The target is a response regulatory domain-containing protein from unclassified Candidatus Aminicenantes.

Target sequence: MWPRTTFQPEKQVASSLSGKGWKILVVEDEAIIAMDIQSILNKIGFAQAEVVHTGEESIQKVASGRPHLVLMDIKLKGKLDGIQAAQEIFHQYNVPVIYITAFGDEGTLKRANGTARYGFITKPFEETDLQSTIQNALHKAYI

Starting minibinder: QSYKYLIRAIASGKITLKELRRLRREIKKPAALPLFRLAEKAIETGKMDELLEVLKTNPEIREEIEKMQ

Predicted starting complex, target first:
């Protein structure tokens, strides 16, 4: 049985998921979209998310930075696409991945298979969609 | 495509928050939504130069901004 009797901080700490202590990695090769995501994450209470631009960089950053969650654009420029990178990240480090997808990518999402279990966000997205998807993924993986 | 004229309006330094919000309602291009959010924040916080530097990391957008100079 865990204590719930500290001065009202249990709502601020346990229930907010506002990003205190949560480390989020953003993998997105379009700088405008990456900046938009960082801005939204900051607005909803997460610390400044790190951004990398390729699947290869994402794997390296997960290994060294140990984020709690990765937001992964499925379509990355380069040799490693977002699904391949996410599969490596999940299988090697057990870090949950939320995909960022374009409209009409249902066939591509089938390739994601079990790594899509933490959800996906369709571009263009609203702030509330990003927030709710992240909150649900963190609850599923860690709560 | 619609990015180009929105980029030019932002880079002009003349766009007001009221004009930007009007454009957002008139330009029904879902792909432009991130740029509208960032531009609104940049105007409100006075950090338009930071936004322009990020925009210049895209070669096509950089070229468009530099043509205005």
């Amino acid at each position: 049985m865990w204590p719930r009797t500290t001065f009202q901080p249990e709502k601020q700490v346990a229930s907010s998921l506002s990003g205190k202590g949560w480390k989020i990695l953003v993998v997105e090769d379009e700088a405008i979209i990456a900046m938009d995501i960082q801005s939204i994450l900051n607005k909803i209470g997460f610390a400044q998310a790190e951004v990398v631009h390729t699947g290869e960089e994402s794997i390296q950053k997960v290994a060294s930075g140990r984020p709690h969650l990765v937001l992964m654009d499925i379509k990355l420029k380069g040799k490693l696409d977002g699904i391949q990178a996410a599969q490596e990240i999940f299988h090697q480090y057990n870090v949950p991945v939320i995909y960022i997808t374009a409209f009409g990518d249902e066939g591509t999402l089938k390739r994601a298979n079990g790594t899509a279990r933490y959800g996906f966000i369709t571009k263009p997205f609203e702030e509330t969609d990003l927030q709710s998807t992240i909150q649900n993924a963190l609850h599923k993986a860690y709560i | 495509q619609s990015y180009k004229y929105l980029i030019r309006a932002i880079a002009s330094g003349k766009i007001t928050l009221k004009e930007l919000r009007r454009l957002r309602r008139e330009i029904k291009k879902p792909a432009a939504l991130p740029l509208f959010r960032l531009a609104e924040k940049a105007i409100e916080t006075g950090k338009m130069d930071e936004l322009l530097e990020v925009l210049k990391t895209n070669p096509e957008i950089r070229e468009e901004i530099e043509k205005m100079q």

Nothing here was measured in an experiment: the structures and the effects on binding are all computational predictions.

## Variant 1: K41H+E50P

Compared with the starting design, K41H+E50P was predicted to bind better. On the binder's helix 3, K41 had hydrogen-bonded to target S39, whereas H41 lay against target K43. On helix 4, E50 had made no steady contact, and P50 just grazed target M35. Removing a positive charge near the target's lysine may have helped, but neither substitution was tried alone. Both were carried forward into the baseline, the best design so far.

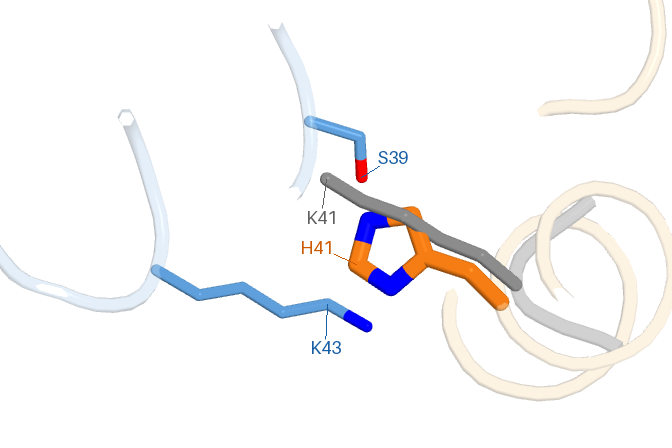
K41H beside target S39 and K43, with the old side chain in gray, the new one in orange and target residues in blue. In every panel, a dashed line is a polar contact in that particular model; the text follows the consensus of the predictions, so the two can differ.

## Variant 2: L55M

Engineered into the baseline, L55M tightened predicted binding. The leucine on helix 4 had rested against target I32, while the methionine only brushed it, so added contact did not explain the gain. A flexible, unbranched side chain may simply have fitted this spot more comfortably. M55 was kept.

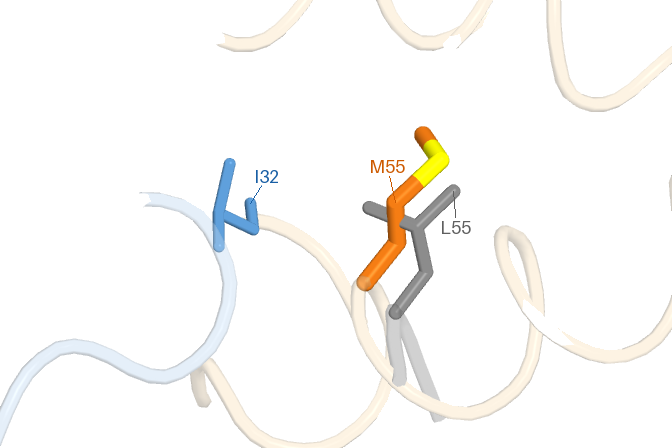
L55M beside target I32.

## Variant 3: L35R

The L35R change seemed to hurt badly in the predictions. Binder L35, on helix 3, had made light contact with target I32; with arginine there, the binder could not be placed on the target with confidence. A long, charged side chain was probably a poor neighbor for that hydrophobic residue. The baseline kept its leucine.

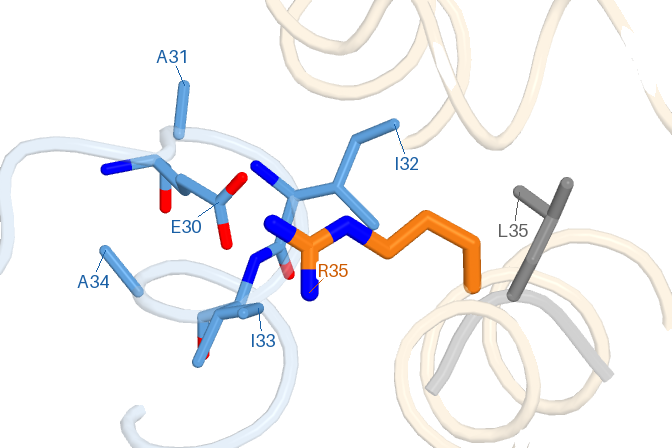
L35R overlaid on the baseline's pose, with target residues E30 through A34.

## Variant 4: A9K

Set against the baseline, A9K came out ahead in predicted binding. Position 9 sits on the binder's helix 1, and neither alanine nor lysine touched the target steadily, so the contacts offered no explanation. Extra positive charge might have suited the target's acidic residues from a distance, though that is only a guess. K9 joined the baseline.

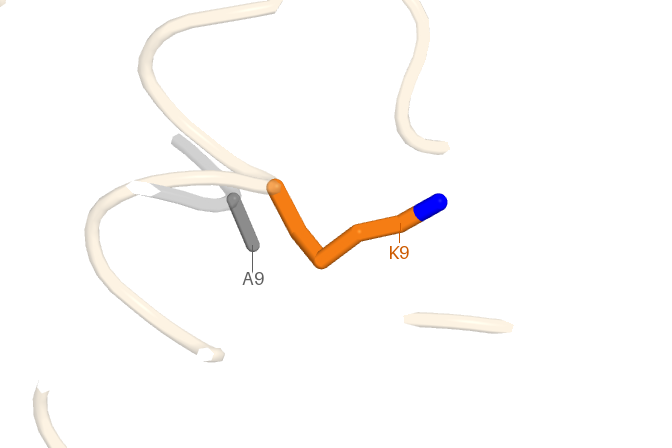
A9K, with no target residue near enough to be drawn.

## Variant 5: L33H

Introducing L33H loosened predicted binding. The leucine on helix 3 had skimmed F125 and E126 in a target loop, and the histidine settled against nearby P124. Elsewhere, binder R37 gained contact with target I40, and binder T57 with target A31. Those additions did not make for a better design, perhaps because the position preferred a hydrophobic, helix-friendly residue. The substitution was dropped.

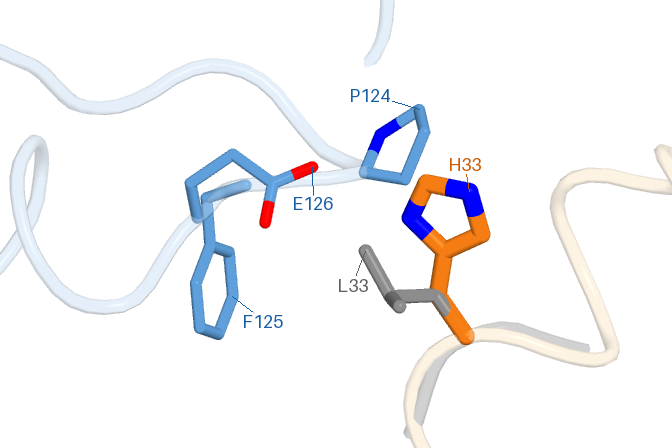
L33H beside target P124, F125 and E126.

## Variant 6: R37Y

R37Y appeared to do serious harm to modelled binding. From helix 3, binder R37 had formed a salt bridge with target D36, hydrogen-bonded to the backbone of target F125 and leaned against target E127. The tyrosine variant had no reliable bound arrangement. An aromatic ring presumably could not replace arginine's positive charge and its spread of hydrogen-bond donors. R37 stayed.

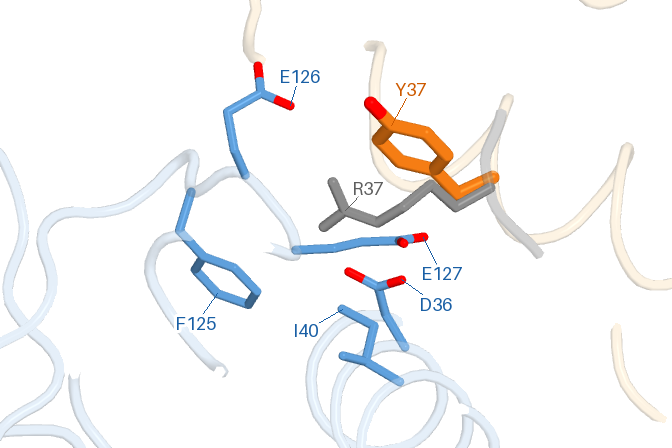
R37Y overlaid on the baseline's pose, with target D36, I40 and F125 through E127.

## Variant 7: R37I+P50V

Relative to the baseline, R37I+P50V was predicted to be far worse, and it was discarded. Isoleucine could not reproduce arginine's bonds to target D36 and F125, and valine replaced the proline that had grazed target M35. The binder's placement became uncertain. Given R37Y, losing the arginine was the likelier cause, although the effect of P50V could not be separated out.

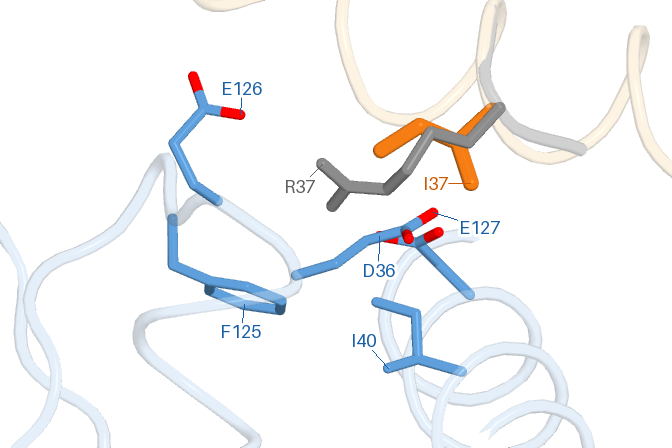
R37I superimposed on the baseline's pose, near target D36, I40 and F125 through E127.

## Variant 8: P34A

Built into the baseline, P34A sharply weakened predicted binding. The proline on helix 3 had sat against target D36. Alanine kept that contact and also reached target I32 and I33, while binder P30 picked up target K123 and binder L35 pressed against target I32. The contacts therefore did not account for the loss. Proline's ring restricts the backbone, and that constraint may have mattered more than extra packing. P34 was retained.

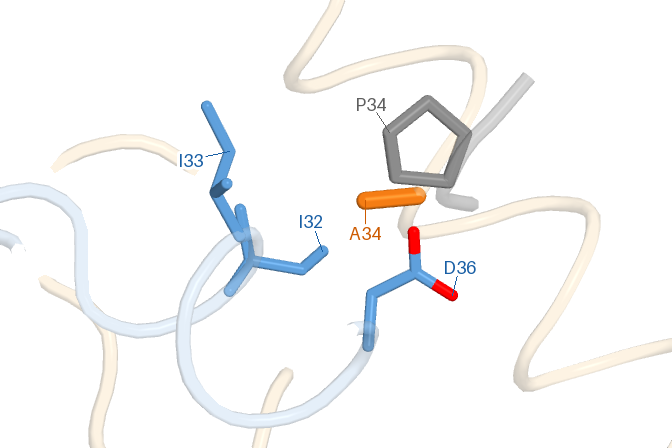
P34A beside target I32, I33 and D36.

## Variant 9: V54L

The V54L change looked very damaging to predicted binding. On helix 4, binder V54 had nestled among target A31, I32 and M35, but the leucine variant yielded no convincing complex. Both side chains are hydrophobic, which pointed to shape as the problem: leucine is longer and branches farther from the backbone, so it may have crowded a snug site. The valine remained.

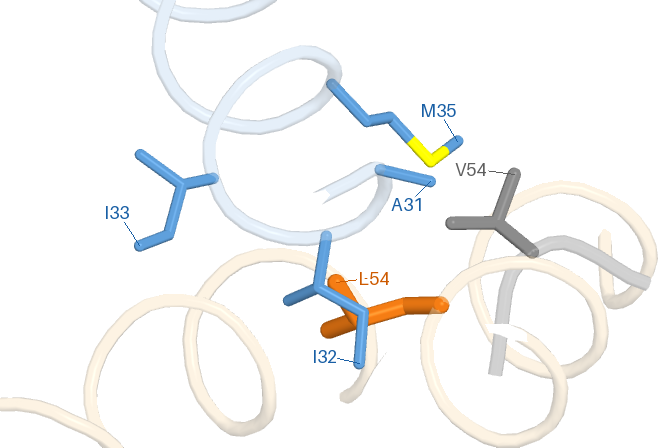
V54L overlaid on the baseline's pose, with target A31, I32, I33 and M35.

## Variant 10: P34R

Next to the baseline, P34R fared far worse in the predictions and was rejected. Since binder P34 had rested on the acidic target D36, arginine could in principle have offered a salt bridge. Instead, no dependable binding mode emerged. As with alanine, losing proline's backbone constraint was a plausible cause, here possibly compounded by bulk.

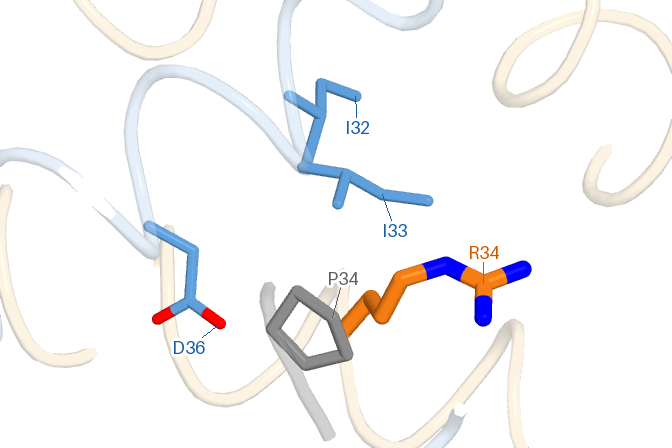
P34R superimposed on the baseline's pose, near target I32, I33 and D36.

## Variant 11: P34M

Placed in the baseline, P34M greatly loosened computed binding. Where proline had met target D36, methionine left the complex too uncertain for its contacts to be read. Small, charged and flexible hydrophobic replacements had now all done badly, suggesting that the position depended on proline's particular geometry. The baseline was unchanged.

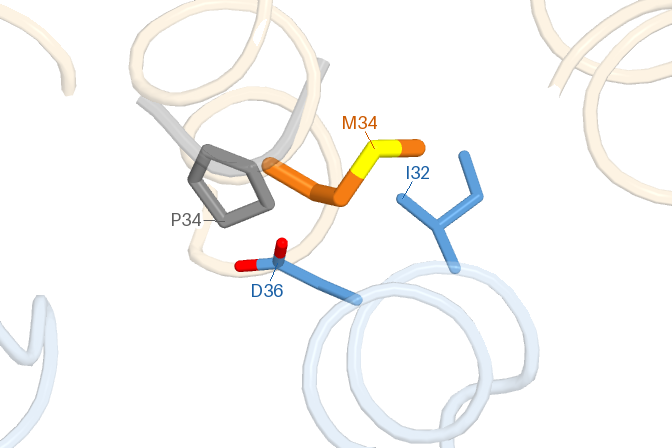
P34M beside target I32 and D36.

## Variant 12: M55F

M55F seemed to hurt predicted binding and was not kept. Phenylalanine lay more fully against target I32 than methionine had, and binder L35, H41 and L51 gained or regained contact with target I32, K43 and M35, respectively. Yet both leucine and phenylalanine at position 55 had touched I32 more and done less well than methionine. One reading was that this position rewarded an adaptable side chain over a branched or rigid one.

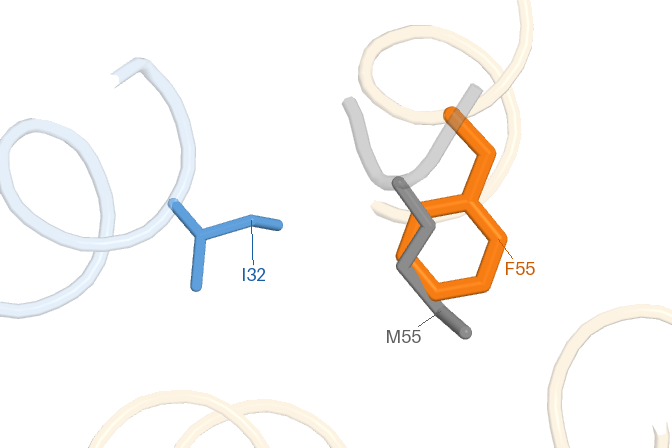
M55F beside target I32.

## Variant 13: R37W+L38E

Against the baseline, R37W+L38E was computed to be much worse, and the pair was dropped. Tryptophan removed the arginine's salt bridge to target D36. Next door on helix 3, binder L38 had packed against target I32, M35 and D36, a hydrophobic and acidic patch likely to be unwelcoming to glutamate. The variant had no trustworthy bound position, and either substitution could have been responsible.

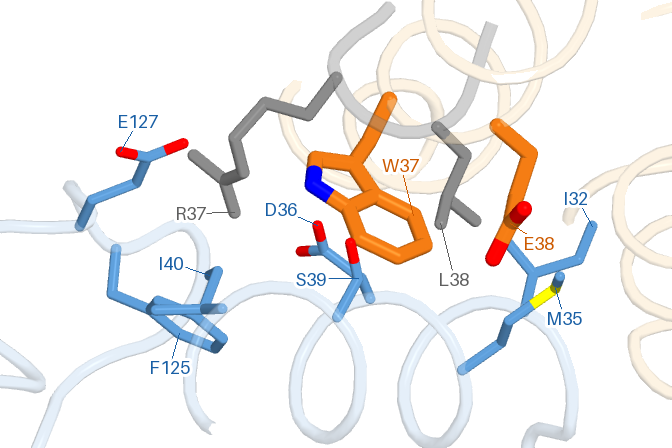
R37W+L38E overlaid on the baseline's pose, with target residues including I32, M35, D36, F125 and E127.

## Variant 14: R37K+T57F

Engineered into the baseline, R37K+T57F severely weakened predicted binding. Lysine preserved the positive charge, but lacked the broad guanidinium group with which arginine could engage both target D36 and the F125 backbone. On helix 4, a bulky phenylalanine replaced a threonine that had only brushed target A31. No well-defined complex resulted, and neither substitution was kept. Whether lysine alone would have been tolerated remained open.

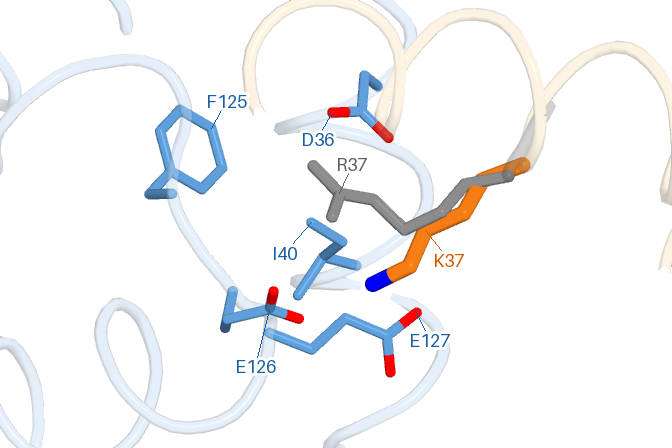
R37K overlaid on the baseline's pose, near target D36, I40 and F125 through E127.

## Variant 15: N58V

The N58V change seemed to help predicted binding. In the binder loop after helix 4, asparagine had made no steady contact, whereas valine lightly touched target A31 and I32. Packing shifted around it: binder L51 gained contact with target M35, and binder I61 on helix 5 reached target I32, which binder V54 lost. A small hydrophobic residue probably suited this nonpolar surface better than a polar amide did. V58 entered the baseline.

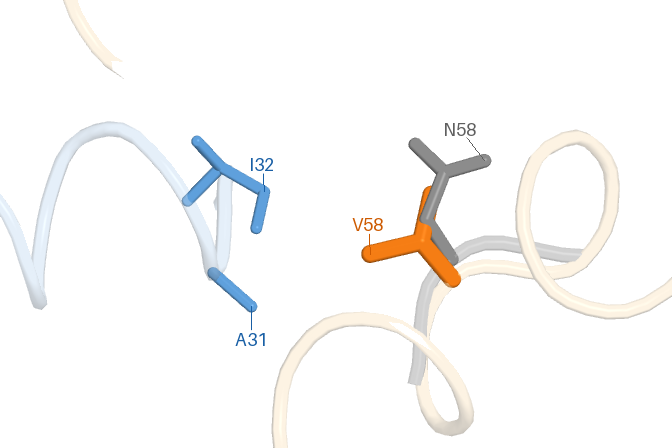
N58V beside target A31 and I32, with the previous binder overlaid on the new pose.

## Variant 16: R37M+A42F

Compared with the updated baseline, R37M+A42F was predicted to bind far worse and was set aside. Binder R37 had been bonding to target D36 and F125 while lying against I40 and E127. Methionine could mimic its greasy stem but not its charged tip. Binder A42, also on helix 3, had made no steady contact, and the variant's placement was too doubtful to show what phenylalanine did there. Arginine loss was again the leading suspect, though it was not isolated.

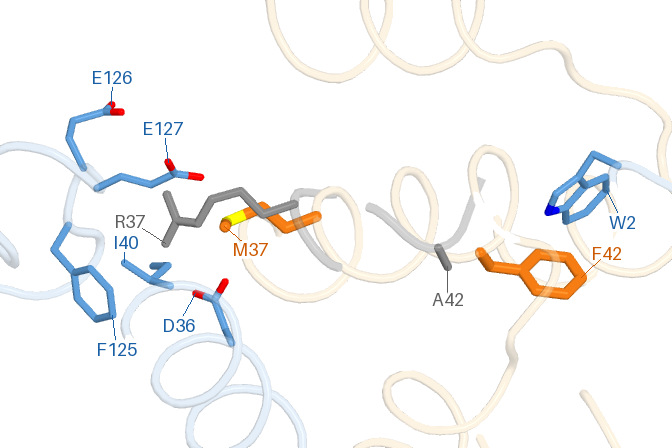
R37M+A42F overlaid on the baseline's pose, with target W2, D36, I40 and F125 through E127.

## The final design and what the target favors

The best design was variant 15, which carried A9K+K41H+E50P+L55M+N58V. It was predicted to bind far better than the starting design, with a confidently modelled interface.

Final minibinder: QSYKYLIRKIASGKITLKELRRLRREIKKPAALPLFRLAEHAIETGKMDPLLEVMKTVPEIREEIEKMQ

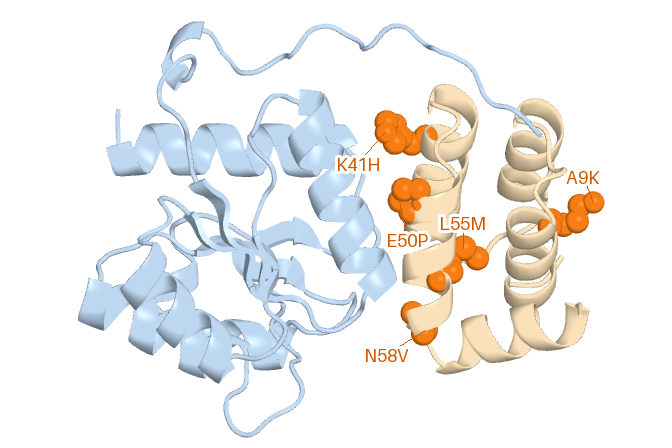
The whole final complex, with the target in pale blue, the binder in pale orange and side chains that differ from the start as orange spheres.

The predictions favored a binder that combined a charged anchor with well-fitted hydrophobic packing. The anchor was arginine at binder position 37, linking target D36 to the backbone of F125. Every variant lacking it did far worse, although only R37Y tested its loss alone. Proline was strongly preferred at binder position 34, against target D36.

The target's hydrophobic patch of A31, I32 and M35 was best served by nonpolar side chains of modest size: binder L35, L38, L51, V54 and I61, with flexible M55 and small V58 nearby. Binder P30 on target P124 and binder H41 on target K43 completed the interface. Histidine was favored only in company with P50, and the benefit of binder K9 went unexplained.

The predictions argued against replacing binder R37 or P34, putting arginine at position 35 or histidine at 33, and adding bulk at 54 or an aromatic ring at 55. They also warned against choosing substitutions by contact alone, since several variants gained contacts and were still expected to bind less well.